# Editing a nanobody against Ferp_1433

The target is the UPF0235 protein Ferp_1433 from Ferroglobus.

Target sequence: MGDWLEEVEEGVIITVHVTPSSKKNEIAGYDPWKKALSVKVKAPPVEGKANRELEKFLKEYFGKNVKLVSGEKSRVKKVLIVGCSREEVEKHVG

Starting nanobody (both chains are numbered sequentially): EVQLQASGGGFVQPGGSLRLSCAASGATDDVIIYGWFRQAPGKEREFVSAIVKSYDDSHYYADSVKGRFTISRDNSKNTVYLQMNSLRAEDTATYYCAWLALRPSGSTYSYWGQGTQVTVSS

Predicted starting complex, target first:
Amino acid sequence: MGDWLEEVEEGVIITVHVTPSSKKNEIAGYDPWKKALSVKVKAPPVEGKANRELEKFLKEYFGKNVKLVSGEKSRVKKVLIVGCSREEVEKHVG
Amino acid sequence: EVQLQASGGGFVQPGGSLRLSCAASGATDDVIIYGWFRQAPGKEREFVSAIVKSYDDSHYYADSVKGRFTISRDNSKNTVYLQMNSLRAEDTATYYCAWLALRPSGSTYSYWGQGTQVTVSS
Repeated sequence: MGDWLEEVEEGVIITVHVTPSSKKNEIAGYDPWKKALSVKVKAPPVEGKANRELEKFLKEYFGKNVKLVSGEKSRVKKVLIVGCSREEVEKHVG
Repeated sequence: EVQLQASGGGFVQPGGSLRLSCAASGATDDVIIYGWFRQAPGKEREFVSAIVKSYDDSHYYADSVKGRFTISRDNSKNTVYLQMNSLRAEDTATYYCAWLALRPSGSTYSYWGQGTQVTVSS
């Protein structure tokens, strides 16, 4: 159930699967096969553009600083949401 | 097991400065976040500052310390610093460093160290 979230001292690390080059930024739901939150981003998967767009979108979505911590070259990524609780993240993704 | 050592705390007047250091006893190639935290008596531990190590280093600060504290890292010495300027009584706490590591399995764990006391009082 919470296998895509991990509470750490700095906040919450979430596991996301990113689909680049989408028409809009959106949370597309939990993927139980990948154990990751599916996230679509507008940016192409070139020169770090999708990674920057992912961080920007999630910062807007959660209202907290967000930073990629692993998976720079992978569609499956881990992202830190700074200063956030598990409950706060789960409430947004409900 | 790698252990962290925090140092540089002390007694200081309001408006003063201190520089904390956090050094690791061994290799820490698996660390993804270098963090500073603090705990005052009777309060829960709170986030102070972090460096997130990814394709670039990003620096984060709690709102209460933004503009006064600066985190930095010296990779050659495996050491992280916290420069604390314009100190206030509310900054009095035990300061801890904790570094978050990522295992190849995808799980995380933290290296922790003993805290260093910072006391700000007239």

All structures and outcomes here are computed, each effect resting on a modelled interface's score with no experiment to confirm it.

## CDR2 and the base of CDR3

Round 1. The binder's Tyr55 hydrogen-bonds to the target's Glu55 and packs against Leu68 and Glu72. What does Tyr55Ser do?

Prediction: Binding is essentially unchanged, and the starting design remains the template, the best design so far. Serine makes no lasting contact, and the binder's Asp56 loses its salt bridge to target Lys67. The contacts do not explain why this costs so little.

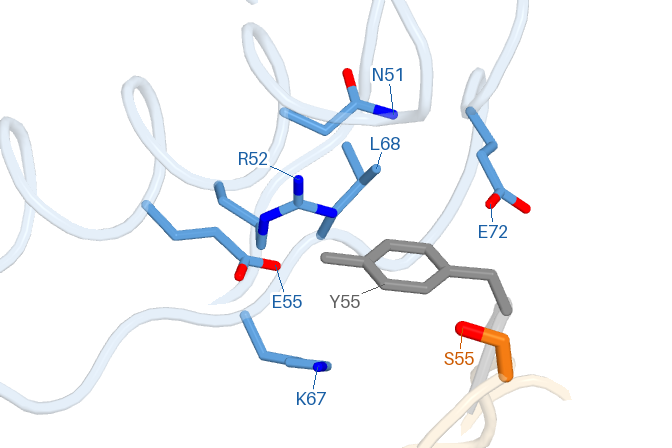
Tyr55Ser near target Glu55, Leu68 and Glu72, with the old side chain gray, the new one orange and target residues blue. Throughout, dashed lines are the polar contacts of just the one model drawn; only those that persist from model to model count as bonds in the text.

Round 2. Ala98, in the binder's CDR3, only grazes target Glu10. How does Ala98Phe fare?

Prediction: It is inferior by the score. The model cannot place the variant with confidence, perhaps because the ring has too little room.

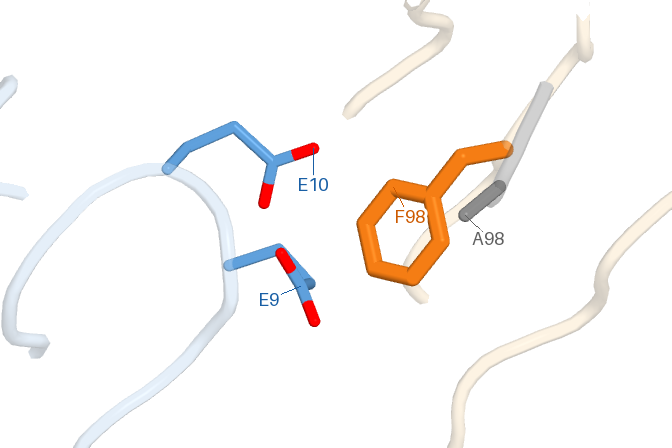
Ala98Phe beside target Glu9 and Glu10.

Round 3. Ser58 in CDR2 hydrogen-bonds to the target's Lys67 and rests against it. What comes of Ser58Asp?

Prediction: Binding is reduced, with no reliable pose. Aspartate could in principle pair with lysine, but burying a charge close to the binder's own Asp56 may cost too much.

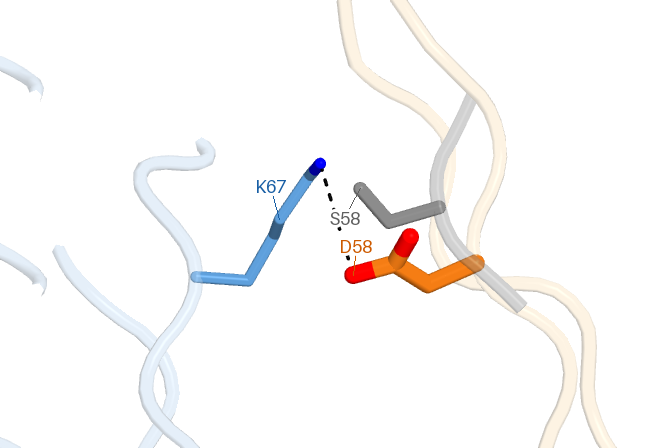
Ser58Asp next to target Lys67.

Round 4. And what about Ser58Thr, at the same contact with Lys67?

Prediction: This variant is superior by the score and becomes the template. Threonine keeps both the hydrogen bond and the packing, and its extra methyl probably suits the lysine's hydrocarbon stem.

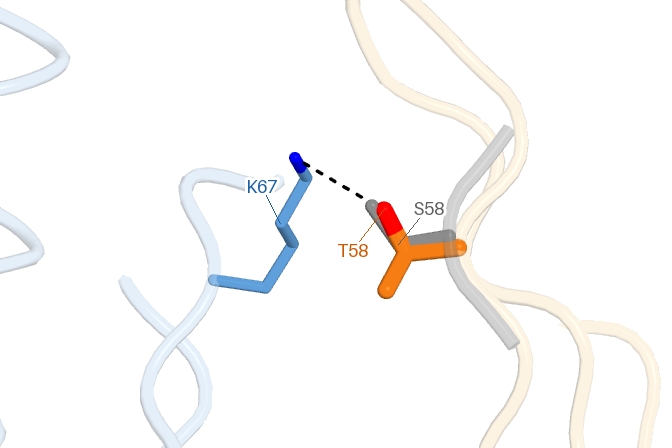
Ser58Thr next to target Lys67.

## The CDRs along the target's strands

Round 5. In CDR1, Ile33 packs against target Glu10 and Leu80. In the template's CDR2, Ser54 lies against target Lys67 and hydrogen-bonds to the backbone of Leu68. What follows from Ile33Lys/Ser54Asp?

Prediction: Binding is greatly reduced, and the placement becomes uncertain. Either a charge beside Leu80 or a disrupted bond to the backbone could be responsible.

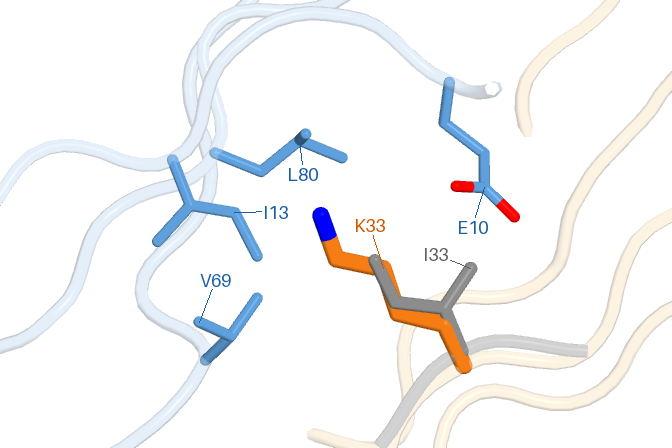
Ile33Lys, overlaid on the earlier design's pose, near target Glu10 and Leu80.

Round 6. The binder's Val52 packs against target Lys67, while Asp56 forms a salt bridge with it. How does Val52Gln/Asp56Trp compare?

Prediction: It is far inferior by the score and has no dependable pose. Losing a compact nonpolar contact and a charge pair together may be too much, though their shares cannot be separated.

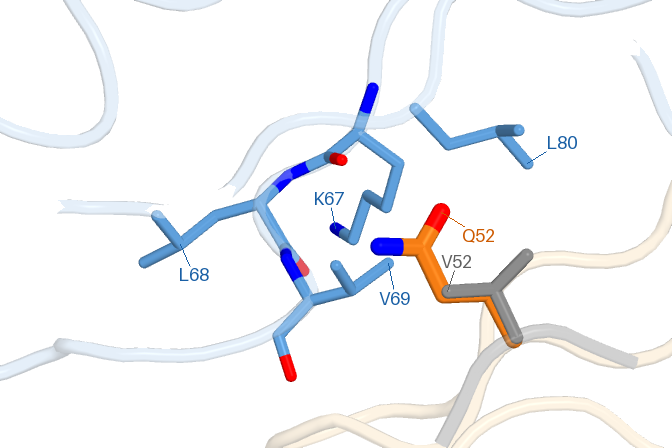
Val52Gln, overlaid on the earlier design's pose, near target Lys67 and Leu80.

Round 7. The binder's Thr58 and Thr108 hydrogen-bond to and pack against target Lys67 and Glu6, respectively. What happens with Thr58Ser/Thr108Ser?

Prediction: Binding is reduced, and the model is unsure of the arrangement. Both hydroxyls survive, so the missing methyls may matter. Round 4 already favors threonine over serine at 58, leaving the cost at 108 unknown.

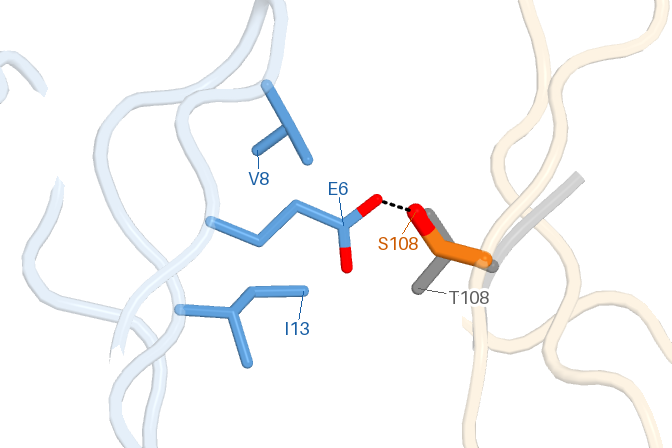
Thr108Ser near target Glu6, Val8 and Ile13.

Round 8. Gly35 in CDR1 just brushes target Glu10, and Ser54 holds the target's Leu68 backbone. Where does Gly35Ala/Ser54Asn land?

Prediction: Well below the template by the score, without a convincing pose. Both edits add bulk where space may be tight, and this pair alone cannot show which matters more.

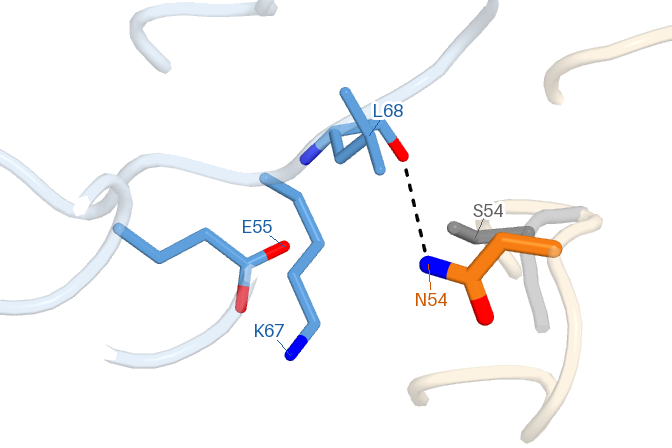
Ser54Asn near target Glu55, Lys67 and Leu68.

## CDR3 and CDR1

Round 9. Tyr109 in CDR3 has no persistent contact with the target. What is the effect of Tyr109Lys?

Prediction: Binding is improved, and Lys109 joins the template. The lysine makes no stable contact either, so contacts cannot explain the gain. Long-range attraction to the target's Glu6, Glu9 and Glu10 is one possibility.

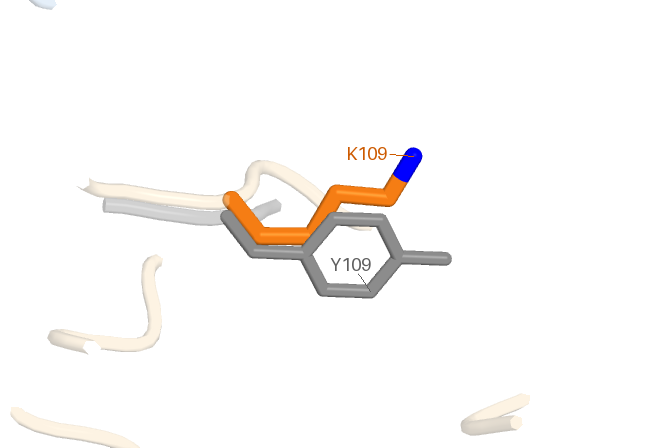
Tyr109Lys, with no target residue close enough to draw.

Round 10. Leu102, also in CDR3, packs against target Lys78. What does Leu102Ser bring?

Prediction: A large reduction in binding. Serine loses touch with the target, and the binder's Ser54 lets go of Lys67 and Leu68, although Thr108 gains a backbone hydrogen bond to Glu6. Leucine's grip on the lysine stem may help seat the whole binder.

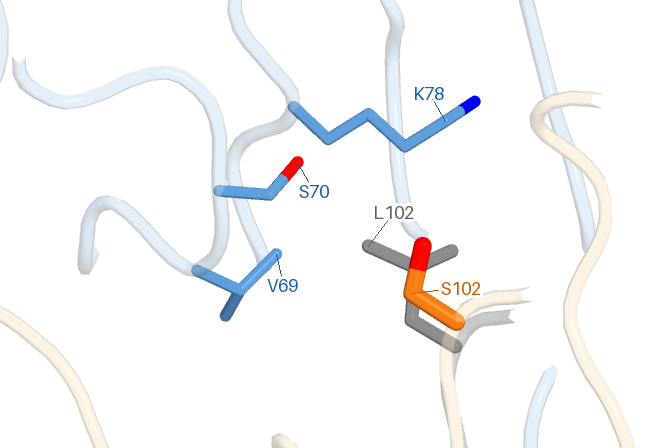
Leu102Ser near target Val69, Ser70 and Lys78.

Round 11. The binder's Ile33 sits against target Glu10 and Leu80. How does Ile33His do on its own?

Prediction: It is much inferior by the score, and no trustworthy pose emerges. Together with the lysine variant of round 5, this suggests that the site prefers a nonpolar side chain, even with a glutamate nearby.

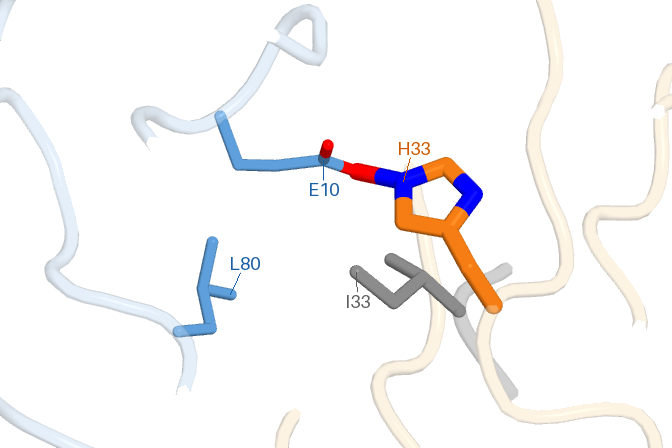
Ile33His between target Glu10 and Leu80.

Round 12. The binder's Gly35 makes only glancing contact with target Glu10. What does Gly35Ala do alone?

Prediction: Binding is reduced. Alanine still only skims Glu10, and the binder's Tyr55 picks up packing against target Arg52, neither of which explains the loss. The drop is smaller than in round 8, hinting that Asn54 added harm there, though the template has since changed.

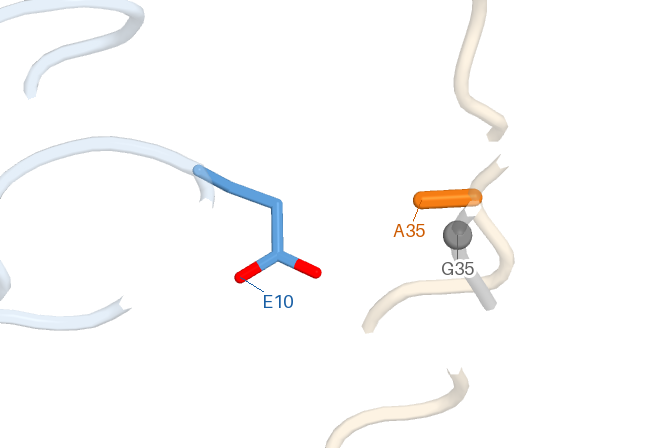
Gly35Ala beside target Glu10.

## CDR2 at the Leu68 backbone

Round 13. The binder's Ser54 touches target Lys67 and bonds to the Leu68 backbone, while Ser107 in CDR3 has no regular partner. What results from Ser54Arg/Ser107Leu?

Prediction: Binding is sharply reduced, and the pose is in doubt. Arginine could crowd the strand or repel Lys67, but Leu107 may also contribute.

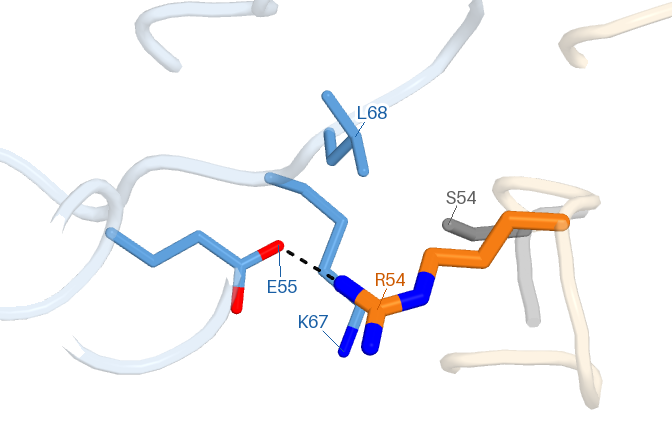
Ser54Arg near target Glu55, Lys67 and Leu68.

Round 14. Gly106 in CDR3 lightly touches target Glu6 and Lys78. With Ser54's backbone bond also in play, how does Ser54Ile/Gly106Gln turn out?

Prediction: The pair is far inferior by the score and cannot be placed reliably. Isoleucine has no hydroxyl to offer Leu68, and replacing glycine may restrict how CDR3 bends.

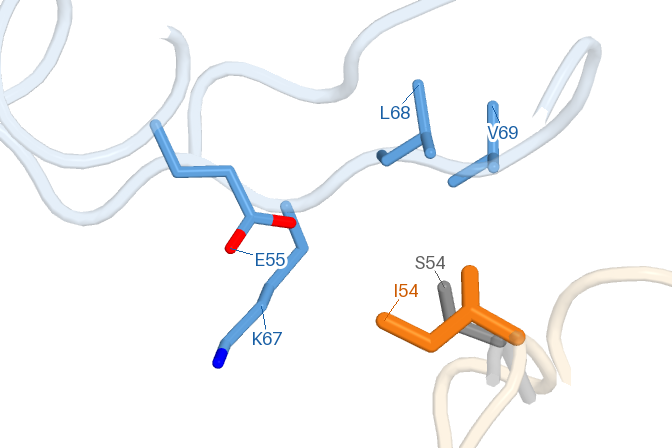
Ser54Ile near target Lys67, Leu68 and Val69.

Round 15. What of Gly35Val/Ser54Asn, which changes the binder's faint contact with Glu10 and its bond to Leu68?

Prediction: Binding is heavily reduced, again with an unsettled pose. Every replacement for Ser54 is larger and accompanies a large loss, suggesting that a small hydroxyl fits best. None is tested alone, however.

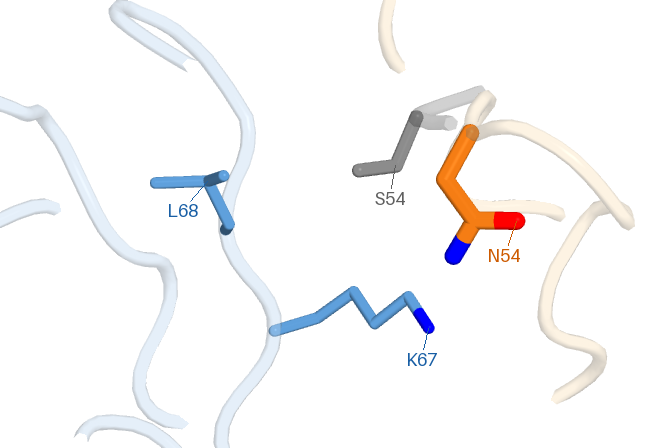
Ser54Asn, overlaid on the earlier design's pose, near target Lys67 and Leu68.

## Side chains across the three loops

Round 16. Ser110 in CDR3 makes no sustained contact with the target. What does Ser110Arg change?

Prediction: Binding is improved, and the template takes on Arg110. The arginine packs against target Glu9 and forms a salt bridge with Glu10. Its length and positive charge probably let it engage an acidic loop that serine cannot reach.

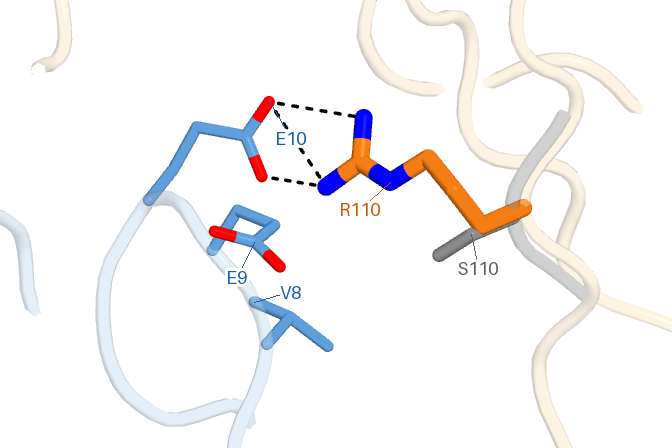
Ser110Arg near target Val8, Glu9 and Glu10.

Round 17. The binder's Gly35 grazes target Glu10, and Thr58 hydrogen-bonds to and packs against target Lys67. How does Gly35Ala/Thr58Leu perform?

Prediction: It is superior by the score, and both edits are kept. Ala35 still hardly touches Glu10, while Leu58 packs against Lys67 without the hydrogen bond. The binder's Asp56 trades its salt bridge for a backbone hydrogen bond to Lys67. Val52 gains packing on target Leu80 and Tyr55 on Arg52, while Phe37 loses Glu10 and Tyr60 loses Asn65.

Since Gly35Ala alone scores worse in round 12, leucine covering the lysine's stem is a plausible explanation. But Leu58 is never tested alone, and alanine may behave differently now that Arg110 is present.

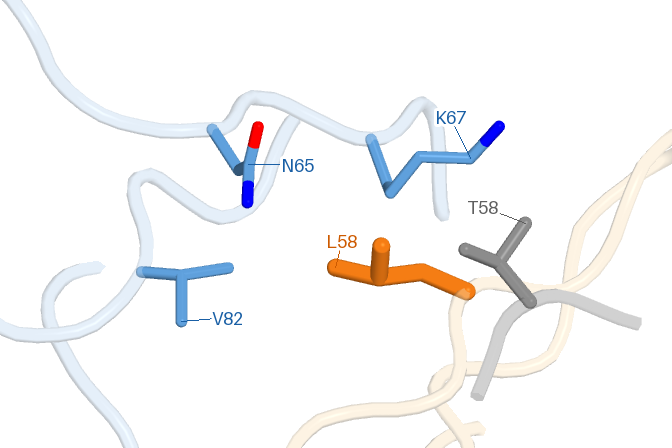
Thr58Leu near target Asn65, Lys67 and Val82.

## What this target wants from a binder

The best design overall is the one from round 17, carrying Gly35Ala/Ser58Leu/Tyr109Lys/Ser110Arg relative to the start. Its modelled interface is confident, and its predicted binding is greatly improved.

Final sequence: EVQLQASGGGFVQPGGSLRLSCAASGATDDVIIYAWFRQAPGKEREFVSAIVKSYDDLHYYADSVKGRFTISRDNSKNTVYLQMNSLRAEDTATYYCAWLALRPSGSTKRYWGQGTQVTVSS

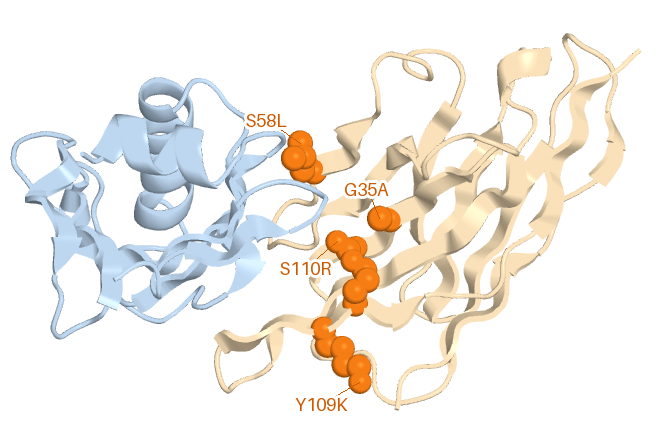
The final complex, with the target pale blue, the binder pale orange and the side chains that differ from the start as orange spheres.

The predictions favor positive charge around the target's Glu9 and Glu10. The binder's Arg45 pairs with the former and Arg110 with the latter, while framework Phe37 and Phe47 pack against them. Lys109 helps without a direct contact. Nearby, Thr108 bonds to target Glu6 and Leu100 covers Val8.

Along the target's strands, they favor nonpolar packing, including against lysines: binder Leu102 on Lys78, and Val52 and Leu58 on Lys67. Threonine also suits position 58. Binder position 33 appears to need a nonpolar residue such as isoleucine, and position 54 probably a small serine that can bond to the target's Leu68 backbone. Tyr55 makes prominent contacts, yet serine there scores about the same.

The predictions argue against aspartate at binder position 58, phenylalanine at 98, histidine at 33 and serine at 102. Evidence against larger residues at 54, or changes at 52 and 56, comes only from paired edits, and alanine at 35 is favored only in the company of Leu58 and Arg110.